# Designing an antibody Fv against a glyoxalase-domain protein

The target is a glyoxalase/fosfomycin resistance/dioxygenase domain-containing protein from Eubacteriales.

Target sequence: MEFMIQLYVSNAEEAIALYKEAFDAELKCIDYTPERTVLHSEIEAYGQKIAIATAEDTPVTGTVFQIDVKMKKEEDVRRAYEILKEDSVVNVPLGPCFFSPCMVDFVDKFKVRWCLFVI

Starting Fv, with heavy and light chains each numbered sequentially: VH: EVQLVESGGGLVQPGGSLRLSCAASGFTFSRYFMHWVRQAPGKGLEWVAYIIVADGYAYYADSVKGRFTISADTSKNTAYLQMNSLRAEDTAVYYCARRPFRLRHRGLDYWGQGTLVTVSS VL: DIQMTQSPSSLSASVGDRVTITCRASQSIDNDLAWYQQKPGKAPKLLIYSASSLQSGVPSRFSGSRSGTDFTLTISSLQPEDFATYYCQQGDSNPWTFGQGTKVEIK

Backbone model:
Amino acid sequence: MEFMIQLYVSNAEEAIALYKEAFDAELKCIDYTPERTVLHSEIEAYGQKIAIATAEDTPVTGTVFQIDVKMKKEEDVRRAYEILKEDSVVNVPLGPCFFSPCMVDFVDKFKVRWCLFVI
Amino acid sequence: EVQLVESGGGLVQPGGSLRLSCAASGFTFSRYFMHWVRQAPGKGLEWVAYIIVADGYAYYADSVKGRFTISADTSKNTAYLQMNSLRAEDTAVYYCARRPFRLRHRGLDYWGQGTLVTVSS
Amino acid sequence: DIQMTQSPSSLSASVGDRVTITCRASQSIDNDLAWYQQKPGKAPKLLIYSASSLQSGVPSRFSGSRSGTDFTLTISSLQPEDFATYYCQQGDSNPWTFGQGTKVEIK
Repeated sequence: MEFMIQLYVSNAEEAIALYKEAFDAELKCIDYTPERTVLHSEIEAYGQKIAIATAEDTPVTGTVFQIDVKMKKEEDVRRAYEILKEDSVVNVPLGPCFFSPCMVDFVDKFKVRWCLFVI
Repeated sequence: EVQLVESGGGLVQPGGSLRLSCAASGFTFSRYFMHWVRQAPGKGLEWVAYIIVADGYAYYADSVKGRFTISADTSKNTAYLQMNSLRAEDTAVYYCARRPFRLRHRGLDYWGQGTLVTVSS
Repeated sequence: DIQMTQSPSSLSASVGDRVTITCRASQSIDNDLAWYQQKPGKAPKLLIYSASSLQSGVPSRFSGSRSGTDFTLTISSLQPEDFATYYCQQGDSNPWTFGQGTKVEIK
């Protein structure tokens, strides 16, 4: 059994491009609707996949989920955040916290909540 | 075409200061790491420092901590190495080099031609 | 600091020879190893990154491999332009460190 996160976002092609750059990911597949919205797509980073599709409704950030990304080095957190930070809302600013020498918690422009960190 | 051009090297007395510049062109400067690597005459390569151009985070070799400061100016596409309290052992050719803004790439894919710093009485 | 021990310090070889240079890391560095070629009076040139990935524009006679903390640069058939000094470099941990170099000379 494997879990996979499915993201529903307002502009899936833009999100795919953004997340590919941020996580150095590879696009594995993409399918479109007749209206040229993204029906289904998958990107892969470090052998792990995230699925991305066009939302039918306006996306909202809930209070239940965030995606935690444990990264190897502080520079990796800083690099990924630099790519993702435009039009984001920061919950916990980039810097040290009680469990990490470098962490950032934020909601990106597509309403996805991330926690990028190192141990 | 990618170019990195170092300048600012020269002869300086011990205890003196120099500022090296690395002018970058042909790529998106804020989407790279910039490094300084030095090579003493007839010797091997020694890593000096790097900077994340976009956010100013820097890391230094122990041999230069507290004396050297790496910086970047995105408006001028230029990285700098401010060298203070220079010592004879700092005599070297100084190279600037870039690193791709990629998680799985820990190599310096393009190097300048270097600038000579001589620290001598 | 991670020490990179490169061997041999120098070697002599003929055009057409298979040349192997090794680099040992003092601890695990994953695949965060690069190989560089440097000719006299010139800047280093990246050959291999991520232990085995060939840099764009580098001839296919160059290859890199890893076994644990041992890394190998291989030149399958030495050419006249390959006489140079070669360096390995780890980028897994700060500070970055280079091997001491291997000079490849014509026999």

All structures and binding effects described here are predicted by computation, and none is measured.

Candidate 1. The binder is changed by heavy Y57D, and predicted binding is greatly impaired. This CDR-H2 tyrosine lies against target E74 and R78. Aspartate forms a salt bridge with R78 but also brings negative charge close to E74. That repulsion and the loss of the ring probably outweigh the new bridge. The starting design remains the incumbent, the best so far.

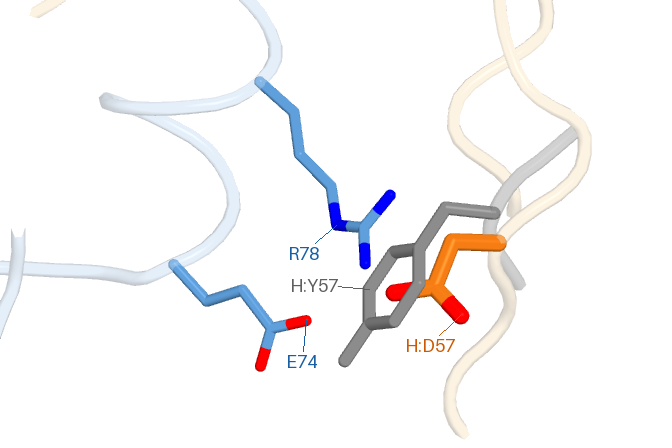
Heavy Y57D beside target E74 and R78, with the old side chain gray, the new one orange and target residues blue. The close-ups each come from a single predicted structure, whose polar contacts are dashed; the text counts only contacts that most of the models share.

Candidate 2. Heavy R31L with Y50I renders the binder far less potent in predicted binding. In the incumbent, heavy R31 in CDR-H1 pairs with target E21 and touches target I83, while heavy Y50 in CDR-H2 hydrogen-bonds to target E75. Neither hydrocarbon replacement can make those polar bonds. No reliable bound arrangement emerges, and both are dropped.

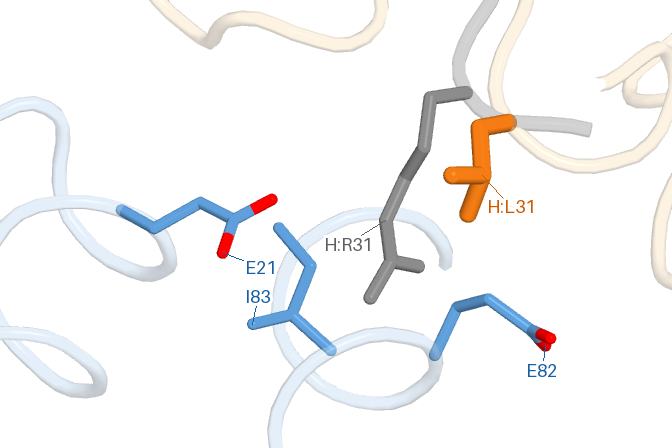
Heavy R31L with target E21, E82 and I83.

Candidate 3. What heavy F101W and R106Y do together is reduce predicted binding. Both sit in CDR-H3. Tryptophan keeps the backbone hydrogen bond to target R79, while its packing moves from target R79, E82 and I83 to R78, R79 and E82. Tyrosine gives up arginine's salt bridges to target E75 and D76 and finds no lasting partner. Those bridges are a plausible cost, though the two effects cannot be separated. The incumbent stays.

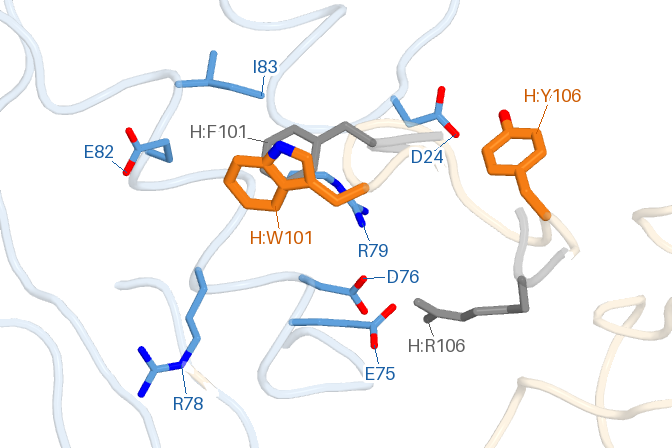
Heavy F101W and R106Y with target residues including E75, D76, R79 and E82.

Candidate 4. The replacement is heavy R102W, and a severe impairment of modelled binding follows. This CDR-H3 arginine rests against target D24 and forms a salt bridge with it. A bulky, neutral ring cannot supply that charge pairing, which may explain the loss, but the new complex is too uncertain to inspect. Arginine stays.

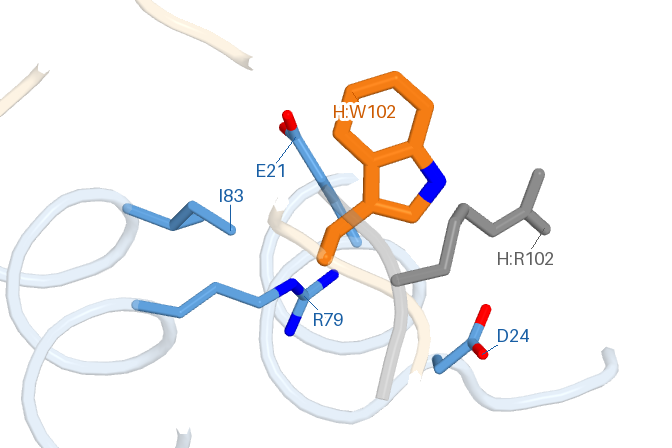
Heavy R102W laid onto the incumbent's pose, with target E21, D24, R79 and I83.

Candidate 5. Heavy F101H with R104L leaves the binder far weaker in the prediction. Histidine offers less hydrophobic surface where phenylalanine covers target R79, E82 and I83. Leucine removes a CDR-H3 arginine that pairs with target D24 and leans on target Y46. Either could matter, and no dependable pose is available to help decide. Neither is kept.

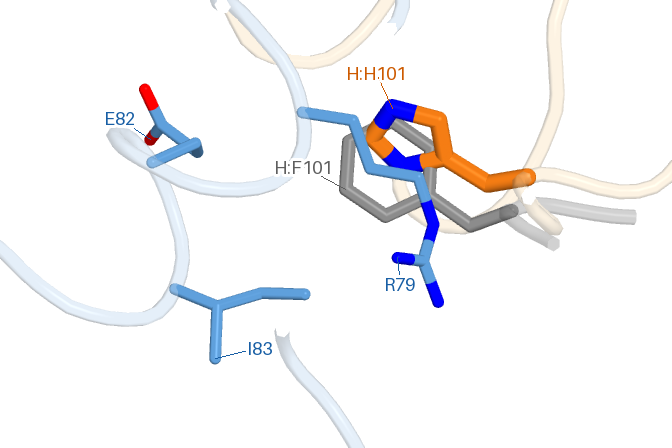
Heavy F101H with target R79, E82 and I83.

Candidate 6. What heavy D55K does, basically, is cut predicted binding sharply. The CDR-H2 aspartate forms a salt bridge with target R78, so reversing its charge probably turns attraction into repulsion. That inference rests on the incumbent's structure, since the candidate cannot be placed with confidence. Aspartate stays.

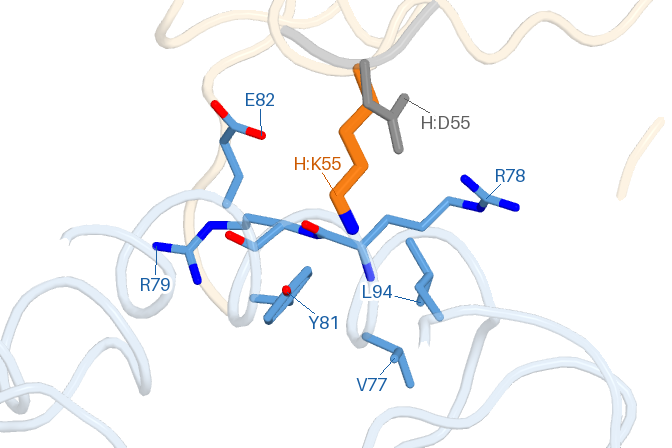
Heavy D55K laid onto the incumbent's pose, with target residues including R78, Y81 and E82.

Candidate 7. The binder takes light S93R, with essentially no net effect on predicted binding. Serine at this CDR-L3 position only grazes target K73, and arginine does the same. The side chain seems too peripheral for the added length and charge to matter. The incumbent is unchanged.

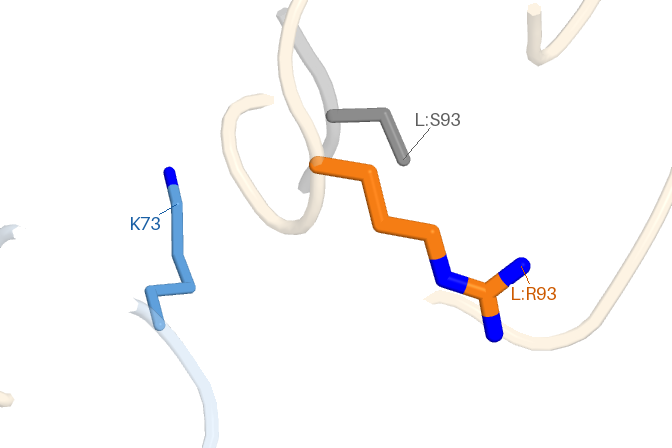
Light S93R with target K73.

Candidate 8. Heavy Y50L, F101L and L103I render the binder much less potent in modelled binding. They remove the hydroxyl that bonds to target E75, take the ring away from target R79, E82 and I83, and reshape a CDR-H3 leucine nestled among target F23, D24, Y46, M71, D76 and R79. With three simultaneous changes and no trustworthy pose, the loss cannot be assigned. The candidate is discarded.

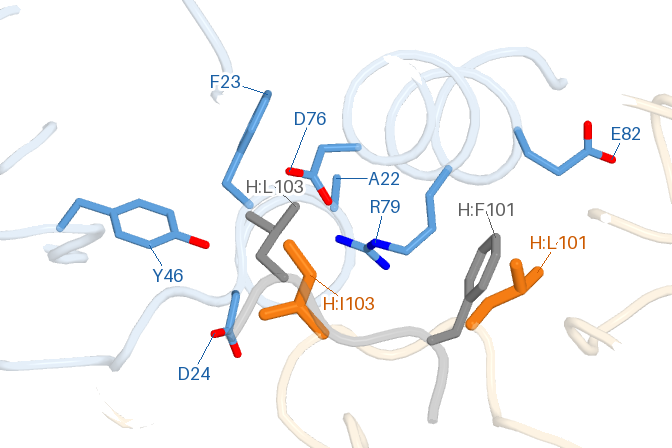
Heavy L103I and F101L with target residues including F23, Y46, D76, R79 and E82.

Candidate 9. What heavy L103Q and R104K do is boost predicted binding. Glutamine gives up leucine's extensive packing and only brushes target E21 and R79. Lysine touches target D24 without arginine's salt bridge or its contact with target Y46. The pose shifts: heavy Y57 gains a hydrogen bond to target E74 and heavy F101 reaches target R78, while heavy Y50 loses its bond to target E75. The local contacts do not explain the gain, which may come from the overall repositioning. Both replacements enter the new incumbent.

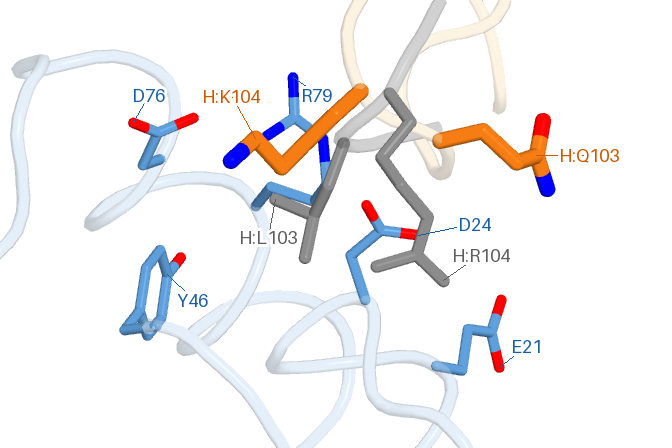
Heavy L103Q and R104K, with the old binder laid onto the new pose, beside target E21, D24, Y46, D76 and R79.

Candidate 10. The binder is changed by heavy R99H and R102V, and predicted binding suffers badly. In the incumbent's CDR-H3, R99 forms a salt bridge with target E75, and heavy R102 now pairs with target E21 and lies against target I83. Valine and a mostly neutral histidine would probably forfeit both bridges, although no reliable structure confirms this. Both arginines stay.

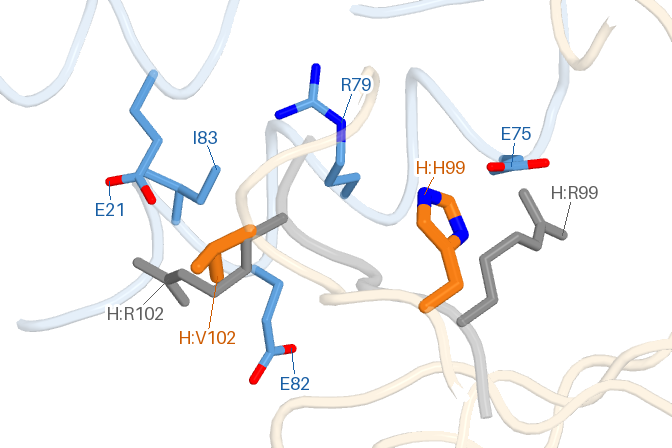
Heavy R102V and R99H with target E21, E75, R79, E82 and I83.

Candidate 11. Light D92Q renders the binder less potent in predicted binding. The CDR-L3 aspartate forms a salt bridge with K72 in a target loop, whereas glutamine merely skims target K73. The negative charge appears to matter here, with a neutral polar group an incomplete substitute. The incumbent stands.

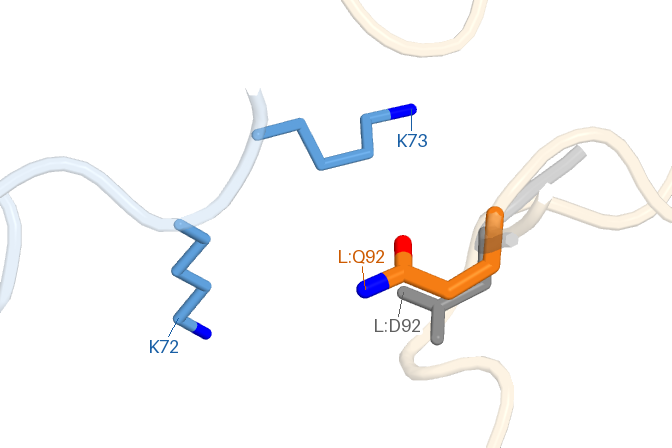
Light D92Q with target K72 and K73.

Candidate 12. What heavy I52M, F101L and Q103I do is greatly reduce computed binding. In CDR-H2, methionine extends isoleucine's contact with target R78 to target E82. Leucine keeps phenylalanine's packing against target R79 and E82 but loses R78 and the backbone bond to R79. Heavy I103 makes its own backbone bond to that arginine and settles against target F23, Y46 and D76. The pose shifts, and heavy R102 loses target E21 and I83. That rearrangement may cost more than the added packing returns. The candidate is set aside.

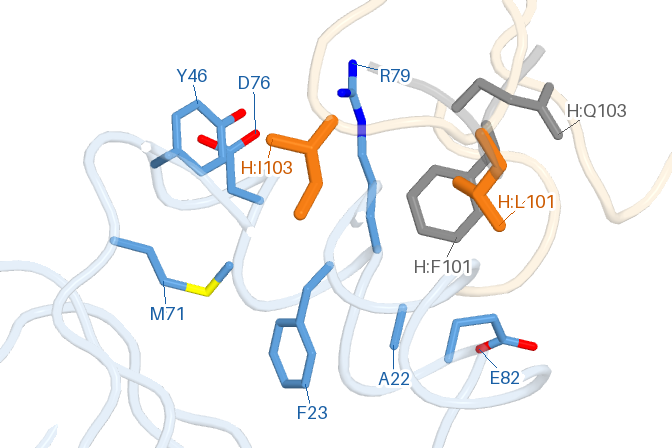
Heavy F101L and Q103I with target residues including F23, Y46, D76, R79 and E82.

Candidate 13. The replacements are heavy Y50T, I52E and F101L, and a large impairment is predicted. In the incumbent, heavy Y50 only just reaches target E75, while heavy I52 and F101 both lie against target R78. Glutamate might pair with that arginine, but it would also sit near the acidic target E75, and two aromatic rings disappear at once. Without a credible pose, the cause stays open. The incumbent holds.

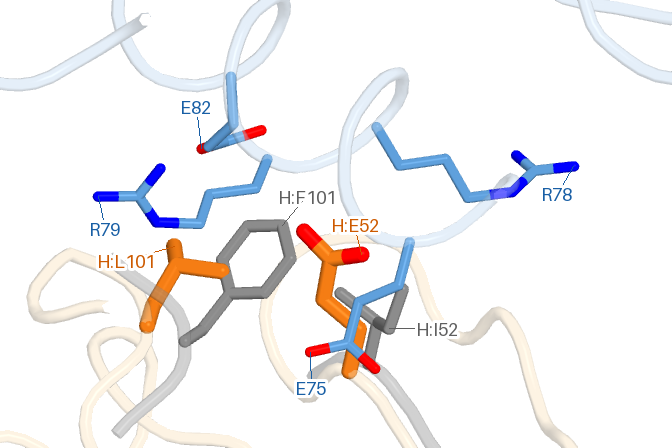
Heavy F101L and I52E with target E75, R78, R79 and E82.

Candidate 14. Heavy H105K with light W96R leaves the binder about as potent as before in predicted binding. Neither original residue, in CDR-H3 and CDR-L3 respectively, holds a steady target contact. Lysine lightly touches target Y46, and arginine approaches the like-charged target K73. Elsewhere, heavy Y50 regains its bond to target E75 and heavy K104 pairs with target D76, while light D32 loses a bridge to target K73. These effects may cancel, and the incumbent stays.

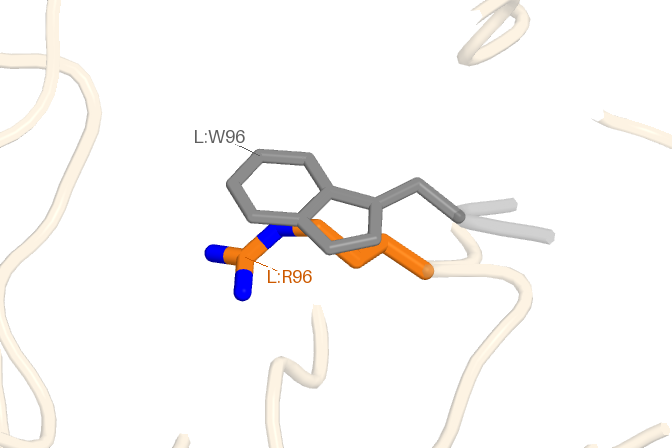
Light W96R, with no target residue close enough to be drawn.

Candidate 15. What heavy I52M, heavy F101L and light W96R do is boost predicted binding. Methionine again spans target R78 and E82, and leucine covers target R79 and E82, so the longer side chain may complement the smaller one. Light R96 has no stable target partner. Heavy Y50 recovers its bond to target E75 and heavy K104 bridges to target D76, as in candidate 14, which shares light W96R. Candidate 12 shares the two heavy replacements, so its very different result points to heavy Q103I, the absence of light W96R, or both. All three replacements pass into the new incumbent.

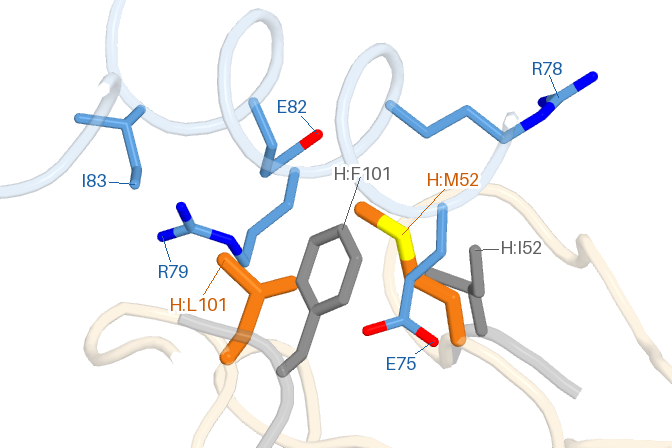
Heavy F101L and I52M with target E75, R78, R79, E82 and I83.

Candidate 16. The binder is changed by heavy Y50G, L101I and R102K, and modelled binding falls steeply. Glycine loses the hydrogen bond to target E75, although heavy Y59 picks one up. Isoleucine trades packing against target R79 for a backbone bond. Lysine still touches target E21 and I83 but lacks arginine's salt bridge to E21. Any of these losses could contribute, and none of the replacements is kept.

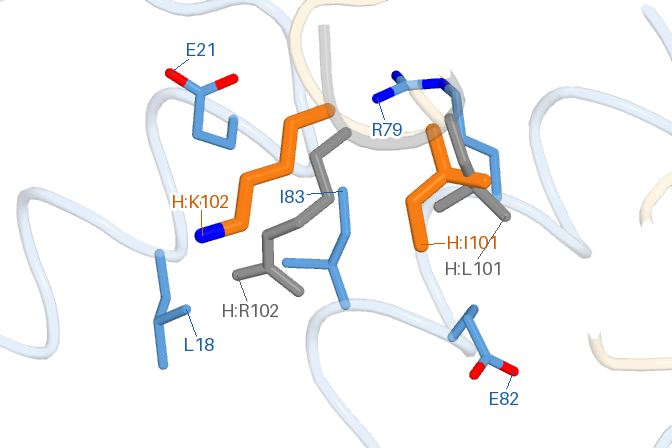
Heavy R102K and L101I with target L18, E21, R79, E82 and I83.

Candidate 17. Heavy H105K renders the binder more potent in predicted binding. Histidine scarcely reaches target D24, whereas lysine lies against it and forms a salt bridge. That bridge probably drives the gain, even though heavy K104 and light R96 now sit near the like-charged target K73. The same lysine makes no such bridge in candidate 14, suggesting that its value depends on the surrounding residues. It joins the incumbent.

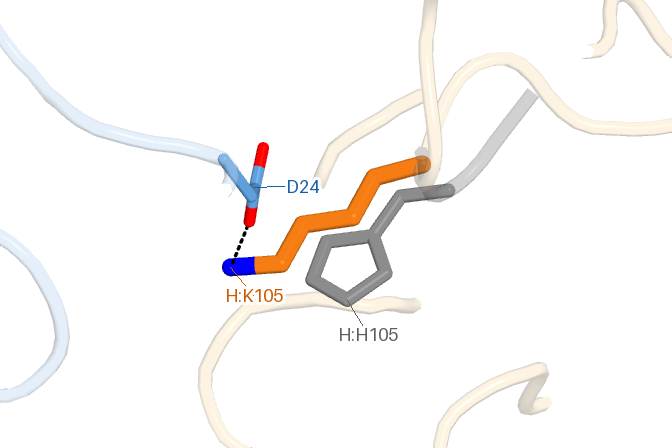
Heavy H105K with target D24.

The best design overall is candidate 17, which carries heavy I52M, F101L, L103Q, R104K and H105K, plus light W96R. It is predicted to bind far better than the starting design, and its interface is modelled with confidence.

Final sequence: VH: EVQLVESGGGLVQPGGSLRLSCAASGFTFSRYFMHWVRQAPGKGLEWVAYIMVADGYAYYADSVKGRFTISADTSKNTAYLQMNSLRAEDTAVYYCARRPLRQKKRGLDYWGQGTLVTVSS VL: DIQMTQSPSSLSASVGDRVTITCRASQSIDNDLAWYQQKPGKAPKLLIYSASSLQSGVPSRFSGSRSGTDFTLTISSLQPEDFATYYCQQGDSNPRTFGQGTKVEIK

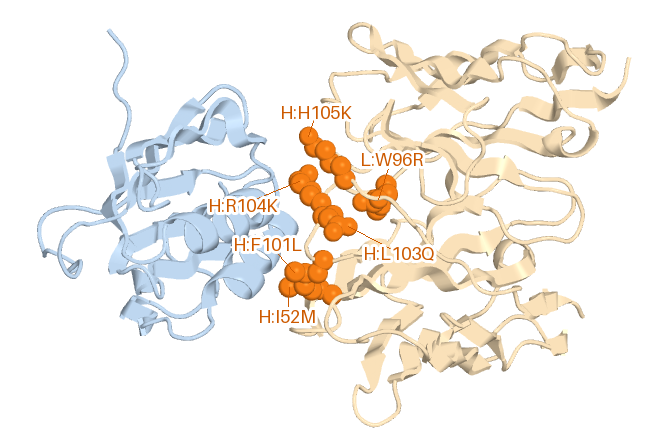
The whole final complex, with the target pale blue, the binder pale orange and side chains that differ from the start as orange spheres.

The predictions favor a binder that covers the target's helical stretch from E74 to I83 and matches the charges on and around it. Aromatic heavy F33, Y50 and Y57 gather around target E75, with Y50 donating a hydrogen bond. Nonpolar heavy M52, A54 and L101 together cover target R78, R79, E82 and I83. Acidic side chains suit heavy 55 and light 92, opposite target R78 and K72, while the backbone of light G91 and D92 holds target K73. CDR-H3 is favored when strongly basic: heavy R99, R102, K104 and K105 pair with target E75, E21, D76 and D24 respectively. Glutamine at heavy 103 is favored alongside heavy K104, despite touching the target less than leucine does.

Single replacements predict a penalty for aspartate at heavy 57, lysine at heavy 55, tryptophan at heavy 102 and glutamine at light 92. Every candidate that replaces heavy Y50 or puts isoleucine at heavy 103 also has much weaker predicted binding, though those changes are never isolated. The predictions therefore favor preserving these charge pairs and tyrosines, and judging extra packing by its effect on the whole pose.